User: The target is a low molecular weight phosphatase family protein from Cyanophyceae: MKKVLFLCTGNYFRSRFAELLFNDLARKQGLEWEADSRGIALGRGIPTIGAISWFTIRKLQSQGVILPKTQRNPIQVNNEDFQTAEIIIAMNEAEHRPLMLKRFPEWVDKVEYWNIRDSHQGLPTIALRKLENNIIQLIERLASS
The starting antibody Fv is: VH: EVQLVQSGAEVKKPGESLKISCKGSGYTFTNYAIHWVRQAPGQRLEWMGSIKPYNGKTAYNQKFKDRFVFSLDTSVSTAYLQISSLKAEDTAVYYCARYDHLGMDYWGQGTTVTVSS VL: DIQMTQSPSSVSASVGDRVTITCSASQGIDGPLNWYQQKPGKAPKLLIYHASTLQSGVPSRFSGSGSGTDFTLTISSLQPEDFATYYCQYILKFPLTFGGGTKLEIK

In silico complex, binder last:
């Protein structure tokens, strides 16, 4: 089973959506891939409600993704996570490349950077729509190889 | 099976301090935030704030940020609310509640605090 | 901060009546609103989350609806054990504001 690692800063909103949607789609298509997600710098953002963003949960449910009633807390990324992943994707280059350079310099150039902005910028539904499209394209690329 | 058990009633004088405990059982304590809610006699519920056991992060309602301190002891699955420099207006029932990503699904029984001279 | 206004502040009704309680947000909140029941001398109890979903173990006579700024809690056939105060709560952003409460009295 090959692993995709999705990263955002807090592992609360963007990377959680990516993980859960990817795993739902990969499972439904029988792909030999699974995703996990981590935060690059837990605790940097504003205080959050619960273990996962309401917007993430709502969007996934609207797409028919069946979710467990309990959701794990955000998890801080470590070197073992990087070492076991075949593909490493960070949600936003402008935000995450500097964090990666400071905290994990040996990995900064081994990460694929996307352009998905954080929800605290006021437009979470737009961010999730763009992220959904990126996840679908990733699934299609992995399925056709 | 999920339970939150709070410490007993307190009768205090103005200027004193107190610390209310809230012990969780029947679940993995560090997986859920603990929220604190106040209810003065005959009044509405007031959200005071929250603390996350997995990272210690707090969020306070602005009304309660000066004399009210949330803390944890994860080794005994317990959250604490400390109130310093007690005033008569602090007379209320104080609740703790577990927050799963849907809401405050389990509540403690409440701790009655009476502040009188 | 979002303000939550509940109405009525109290209502008196008979067993078997249909009761509707409203909660209005000071601006649109798109569904992240919960309802709680509190009986005298007891802690509140989650009834409905995300405006319309019943918490496990809540009788089907309770229902919730609404979106934007206006939300309702309905009890389709009032029972004696439904005597309580009902609170709505905004849950999207801090502070997690409660409404003022609606006291339901059984005639």
């Amino acid at each position: 089973m090959k692993k995709v690692l999705f990263l955002c800063t807090g592992n609360y909103f963007r990377s959680r959506f990516a993980e859960l949607l990817f795993n739902d789609l990969a499972r439904k298509q029988g792909l030999e891939w699974e995703a996990d997600s981590r935060g690059i710098a837990l605790g940097r953002g504003i205080p959050t409600i619960g273990a996962i963003s309401w917007f993430t949960i709502r969007k996934l449910q609207s797409q028919g993704v069946i979710l467990p009633k309990t959701q794990r807390n955000p998890i801080q990324v470590n070197n073992e996570d990087f070492q076991t992943a075949e593909i490493i994707i960070a949600m936003n280059e402008a935000e995450h490349r500097p964090l990666m350079l400071k905290r994990f310099p040996e990995w900064v150039d081994k990460v694929e950077y996307w352009n998905i902005r954080d929800s605290h910028q006021g437009l979470p539904t737009i961010a999730l729509r763009k992220l959904e499209n990126n996840i679908i394209q990733l699934i299609e690329r992995l399925a056709s190889s | 099976e999920v339970q939150l058990v709070q410490s007993g009633a307190e009768v205090k004088k103005p200027g004193e301090s107190l610390k209310i405990s809230c012990k969780g059982s029947g679940y993995t304590f560090t997986n859920y935030a603990i929220h604190w809610v106040r209810q003065a006699p005959g009044q509405r519920l007031e959200w005071m704030g929250s603390i996350k056991p997995y990272n210690g992060k707090t969020a306070y309602n602005q009304k309660f940020k000066d004399r009210f301190v949330f803390s944890l002891d994860t080794s005994v699955s317990t959250a604490y609310l400390q109130i310093s420099s007690l005033k008569a207006e602090d007379t209320a029932v104080y609740y703790c509640a577990r927050y799963d990503h849907l809401g405050m699904d389990y509540w403690g029984q409440g701790t009655t605090v009476t502040v009188s001279s | 901060d979002i303000q939550m206004t509940q109405s009525p502040s109290s209502v008196s009704a008979s067993v078997g009546d249909r009761v509707t309680i409203t909660c209005s947000a000071s601006q649109g909140i798109d569904g992240p609103l919960n309802w709680y029941q509190q009986k005298p001398g007891k802690a509140p109890k989650l009834l409905i989350y995300h405006a319309s979903t019943l918490q496990s173990g809540v009788p089907s006579r309770f229902s919730g609806s609404g979106s934007g700024t206006d939300f309702t809690l309905t009890i389709s056939s009032l029972q004696p054990e439904d005597f309580a105060t009902y609170y709505c709560q905004y849950i999207l952003k801090f502070p997690l504001t409660f409404g003022g409460g609606t006291k339901l009295e059984i005639k």
Where do they meet?

Advisor: Numbering sequentially along each chain, the heavy chain meets the target loops around P47 to I52 and Q71 to P74. The light chain shares the first loop and covers a helix bearing W54, F55 and R58. All structures and outcomes here are computed predictions, not measurements.

User: The first trial is heavy Y99->H. The tyrosine packs against target I49 and G50. Should I consider this a downgrade?

Advisor: Yes, a large predicted downgrade. No reliable pose emerges, so the new contacts are unknown. The smaller, more polar histidine may cover this nonpolar patch poorly.

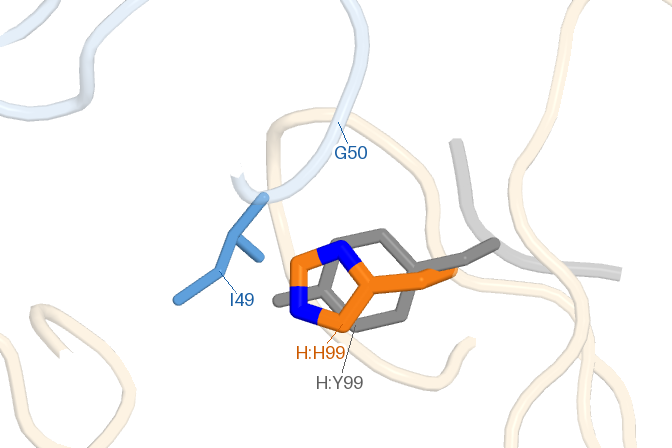
Heavy Y99->H near target I49 and G50, with the old side chain gray, the new one orange and the target blue. These views use one predicted model apiece and draw its polar contacts as dashes; some don't hold up in repeat predictions, and the text doesn't count them.

User: Light P32 rests against target W54. Describe how P32->A binds compared with the parent sequence, our best so far.

Advisor: It is predicted to bind far more weakly, with no dependable pose. In this parent, the loop may rely on proline's rigidity.

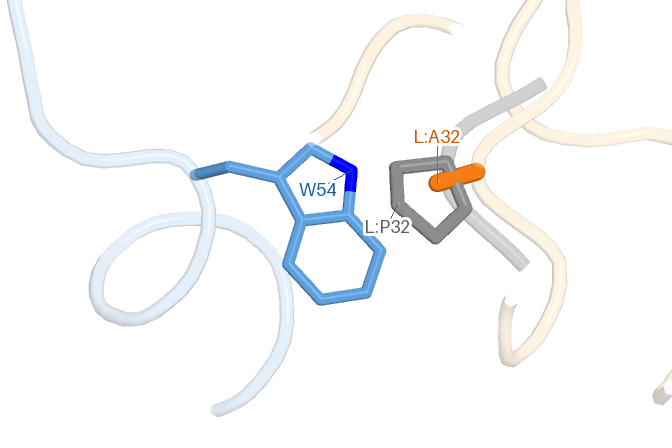
Light P32->A beside target W54.

User: Light D30 forms a salt bridge with target R58. True or false: D30->F would favor binding.

Advisor: False; it is predicted to disfavor binding strongly. The complex cannot be placed confidently. Phenylalanine cannot pair with arginine's charge as aspartate does, which may matter to this parent.

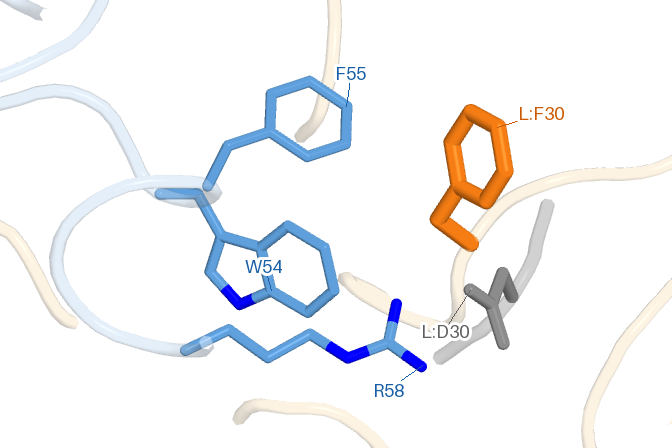
Light D30->F with target W54, F55 and R58.

User: Heavy H101 touches target I52, I57 and Q71, while heavy M104 has no steady contact. Is H101->N with M104->F worth synthesizing for tighter binding?

Advisor: Yes, likely: the predicted gain is large, and this becomes the parent sequence. N101 hydrogen-bonds to the backbone of target A51 and I52, while F104 makes no lasting contact. Heavy N31 and Y32 now reach target T70, and the light D30 salt bridge disappears. A compact amide plausibly suits exposed backbone, but neither substitution can be credited alone.

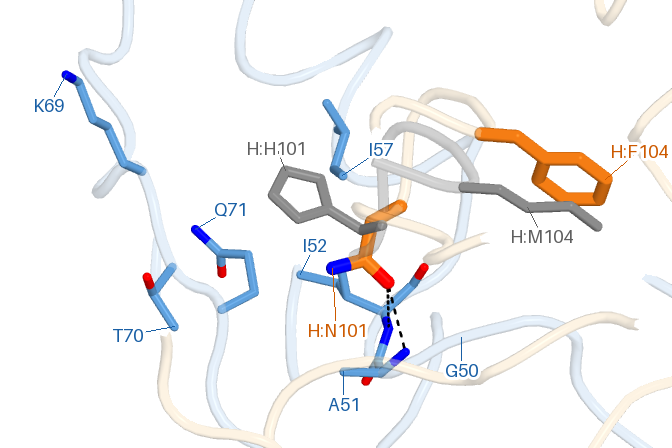
Heavy H101->N and M104->F with target A51, I52, I57 and Q71.

User: Next come light P32->F and H50->G. The proline contacts target W54; the histidine hydrogen-bonds to W54 and lies against it and R58. Is this a downgrade?

Advisor: Yes, a predicted downgrade. F32 reaches target W54 and F55, but G50 only grazes the helix. Losing histidine's ring and hydrogen bond may outweigh the added aromatic contact.

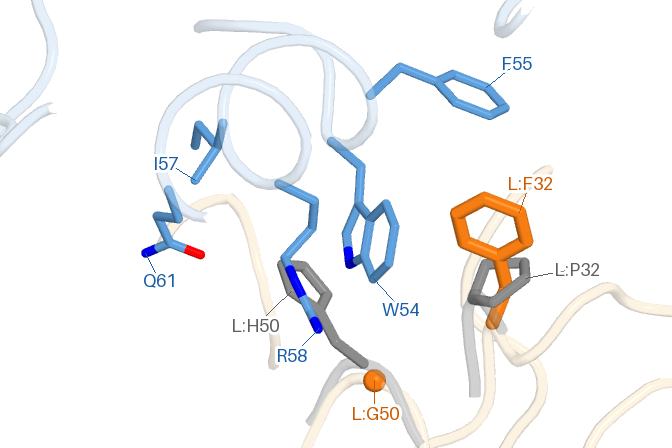
Light P32->F and H50->G with target W54, F55 and R58.

User: Heavy N31 leans on target T70, and light L96 on target I49. How does N31->R with L96->F bind?

Advisor: Far more weakly than the parent sequence, by prediction, and without a trustworthy pose. Both side chains grow, so crowding at either site is possible.

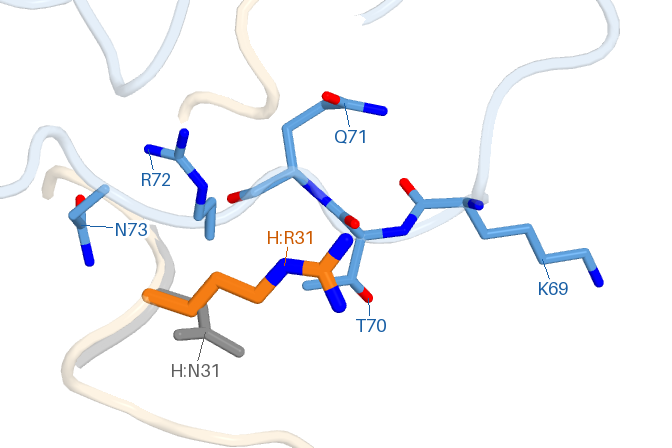
Heavy N31->R, laid onto the earlier design's pose, near target T70 to N73.

User: Heavy T30 hydrogen-bonds through its backbone to target N73, and heavy Y99 covers target I49 and G50. True or false: T30->L with Y99->T would favor binding.

Advisor: False; predicted binding falls sharply. L30 keeps the backbone bond, but T99 loses hold of the target, and several other heavy contacts vanish. Together with the histidine result, this suggests position 99 needs tyrosine's reach.

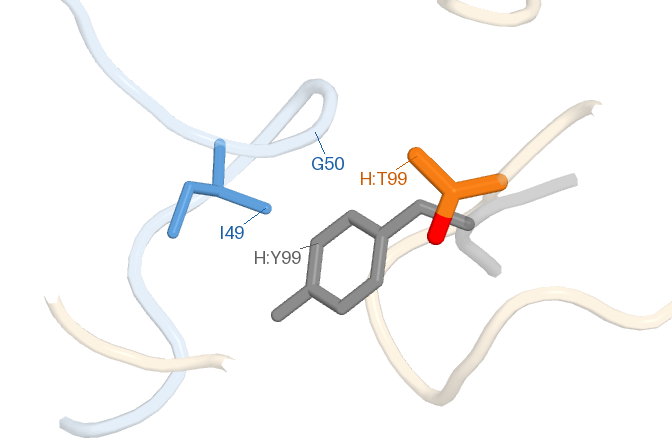
Heavy Y99->T near target I49 and G50.

User: Light P32, still against target W54, gets P32->A again, now in the parent carrying heavy N101 and F104. Is it worth synthesizing?

Advisor: Yes, likely. Predicted binding improves, and this becomes the parent sequence. A32 keeps the W54 contact, and light D30 joins it there. The same substitution fared badly earlier, so the heavy changes may have shifted the fit until a more flexible light loop helps.

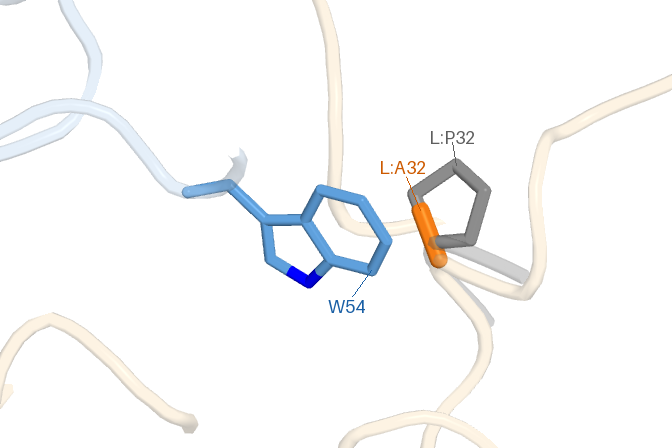
Light P32->A beside target W54.

User: Heavy Y32 packs against target T70 and hydrogen-bonds to it. Is Y32->I a downgrade?

Advisor: Yes, according to the prediction. I32 makes no steady contact, and heavy N31 also leaves T70. Isoleucine is shorter and has no hydroxyl, which probably loosens this edge.

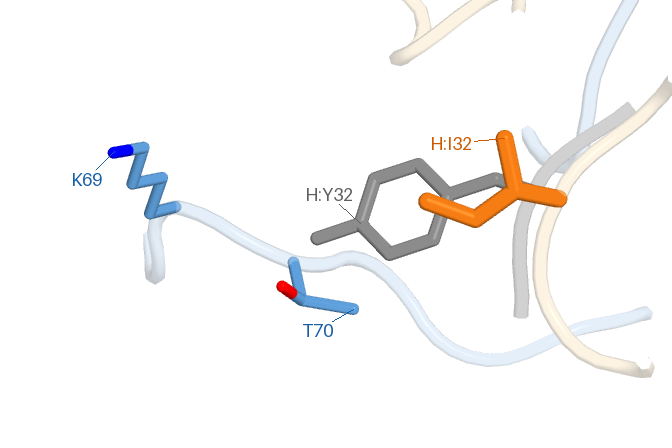
Heavy Y32->I near target K69 and T70.

User: Light L92 sits against target W54 and F55. Describe how L92->T binds.

Advisor: It is predicted to bind about as the parent sequence does, so L92 stays. Threonine touches both rings, and light I91 gains contact with W54 as light D30 loses it. A full leucine seems unnecessary here.

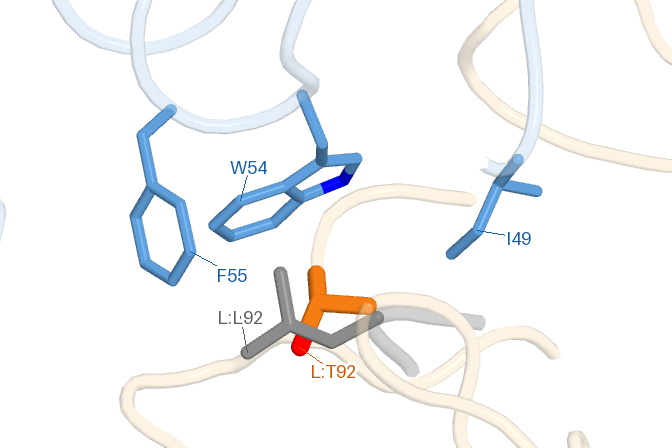
Light L92->T with target W54 and F55.

User: Heavy N101 bonds to the backbone of target A51 and touches I52, while light I91 just brushes target I49 and W54. True or false: N101->I with I91->Q would favor binding.

Advisor: False; the predicted loss is large, and no convincing pose forms. Isoleucine's side chain cannot make that hydrogen bond, though glutamine may also sit poorly among nonpolar neighbors.

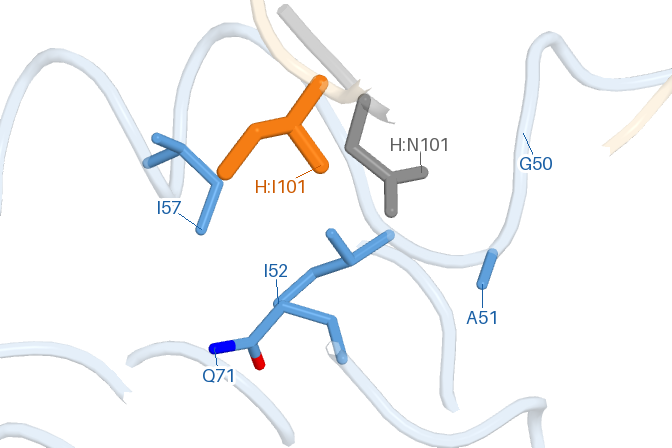
Heavy N101->I with target A51, I52 and I57.

User: Light D30 contacts target W54 and F55, and light H50 contacts W54 and R58. Is D30->I with H50->Y worth making?

Advisor: No, it is predicted to bind worse. I30 touches only F55, while Y50 keeps both partners and light I91 gains W54. These small shifts do not clearly explain the decline.

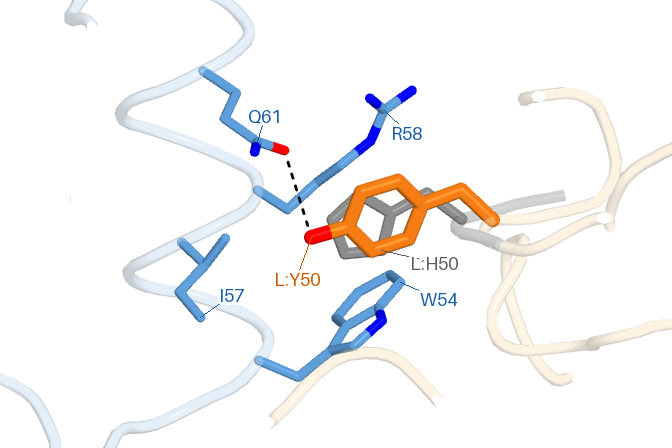
Light H50->Y with target W54, R58 and Q61.

User: Heavy K52 hydrogen-bonds to target T48 and to the backbone of T48 and G50. Light L96 touches target I49. Is K52->Q with L96->W a downgrade?

Advisor: Yes, a large predicted one, with no credible pose. Glutamine may fail to replace lysine's charged tip among those oxygens, or tryptophan may crowd I49. Both trials with an aromatic at light 96 fare badly, but neither isolates it.

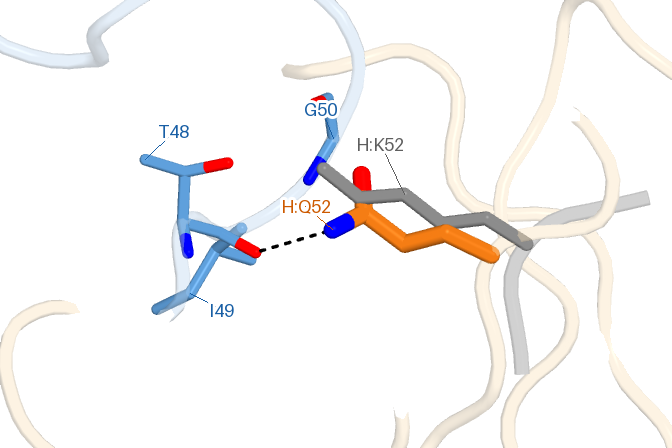
Heavy K52->Q with target T48, I49 and G50.

User: Heavy K57 bonds to the backbone of target G43, and light L92 meets target W54 and F55. How does K57->H with L92->S bind?

Advisor: Much like the parent sequence in the prediction, so neither is kept. H57 scarcely reaches G43, while S92 still touches both rings. New hydrogen bonds, from heavy H35 to the target I49 backbone and light H50 to target Q61, may offset those lost at G43 and G50.

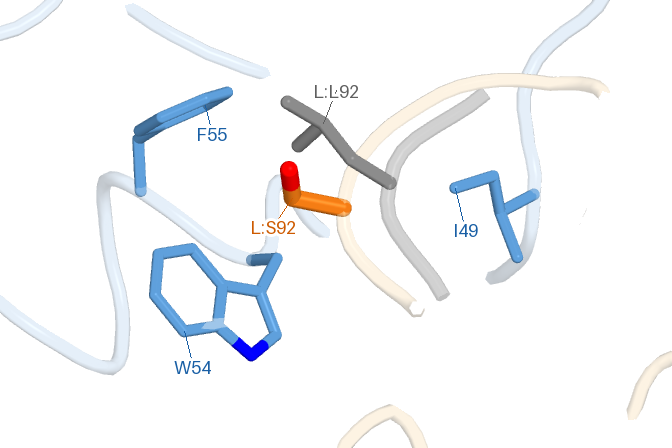
Light L92->S with target W54 and F55.

User: Heavy Y32 holds target T70, and heavy Y54 rests on target N73. True or false: Y32->I with Y54->Q would favor binding.

Advisor: False; binding is predicted to weaken greatly. I32 again loses T70, Q54 still touches N73, and contacts with target G50 and R58 slip. The drop exceeds that of Y32->I alone, suggesting the ring at heavy 54 also contributes.

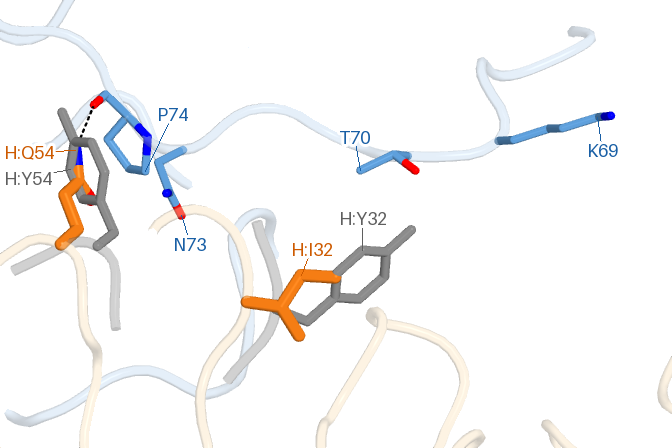
Heavy Y32->I and Y54->Q with target T70, N73 and P74.

User: Now heavy K57->Q comes with light D30->F. The lysine bonds to the target G43 backbone, and the aspartate lies against target W54 and F55. Is the pair worth synthesizing?

Advisor: Yes, likely. It is predicted to bind more tightly and becomes the parent sequence. Q57 packs against target P47 and bonds to the T48 backbone, while F30 meets W54 and F55. Unlike in the earlier D30->F trial, there is no salt bridge to lose, so a ring may now suit these aromatic neighbors. Either substitution could supply the gain.

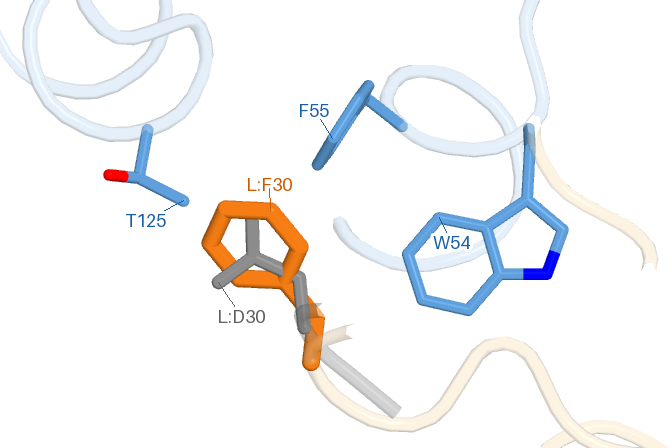
Light D30->F with target W54, F55 and T125.

User: Light Y49, in the framework, only skims target Q61. Is Y49->L a downgrade?

Advisor: No, the prediction is essentially a lateral move, and Y49 stays. L49 makes no steady contact. Gains at target I57 and R58 accompany losses at T48 and W54, and may cancel out.

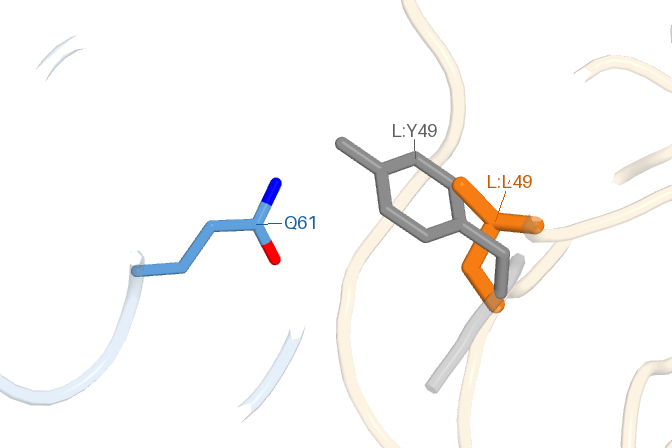
Light Y49->L near target Q61.

User: Which design is best overall?

Advisor: The one with heavy K57->Q, H101->N and M104->F plus light D30->F and P32->A, predicted to bind far better than the start: VH: EVQLVQSGAEVKKPGESLKISCKGSGYTFTNYAIHWVRQAPGQRLEWMGSIKPYNGQTAYNQKFKDRFVFSLDTSVSTAYLQISSLKAEDTAVYYCARYDNLGFDYWGQGTTVTVSS VL: DIQMTQSPSSVSASVGDRVTITCSASQGIFGALNWYQQKPGKAPKLLIYHASTLQSGVPSRFSGSGSGTDFTLTISSLQPEDFATYYCQYILKFPLTFGGGTKLEIK

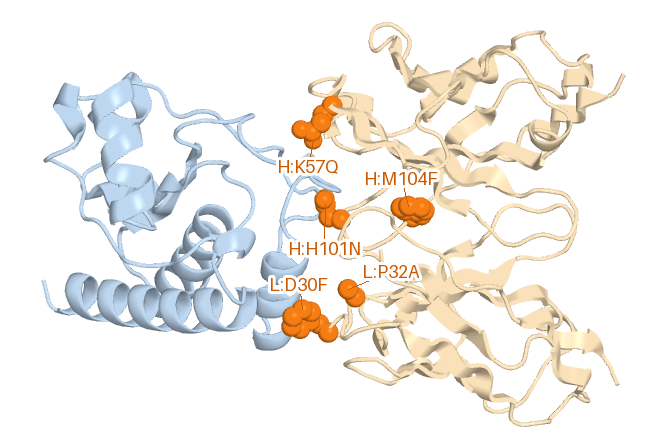
The final complex, with the target pale blue, the binder pale orange and side chains that differ from the start as orange spheres.

User: What does this target want from a binder?

Advisor: Along the target's P47 to I52 loop, the predictions favor hydrogen bonds to the backbone from heavy K52, Q57 and N101, with nonpolar cover for I49 from heavy Y99 and light F94 and L96. They favor tyrosines at heavy 32 and 54, facing target T70 and N73.

On the helix around target W54, the favored design offers light F30, a small A32 and H50. The first two appear in improved designs only once heavy N101 and F104 are present. Light 92 tolerates smaller polar side chains, and light 49 accepts leucine.

The predictions argue against shrinking heavy Y99 or trading heavy Y32 for isoleucine. Less certainly, since these changes come in pairs, they discourage replacing heavy K52, Y54 or light H50, making heavy 101 hydrophobic, or putting an aromatic at light 96.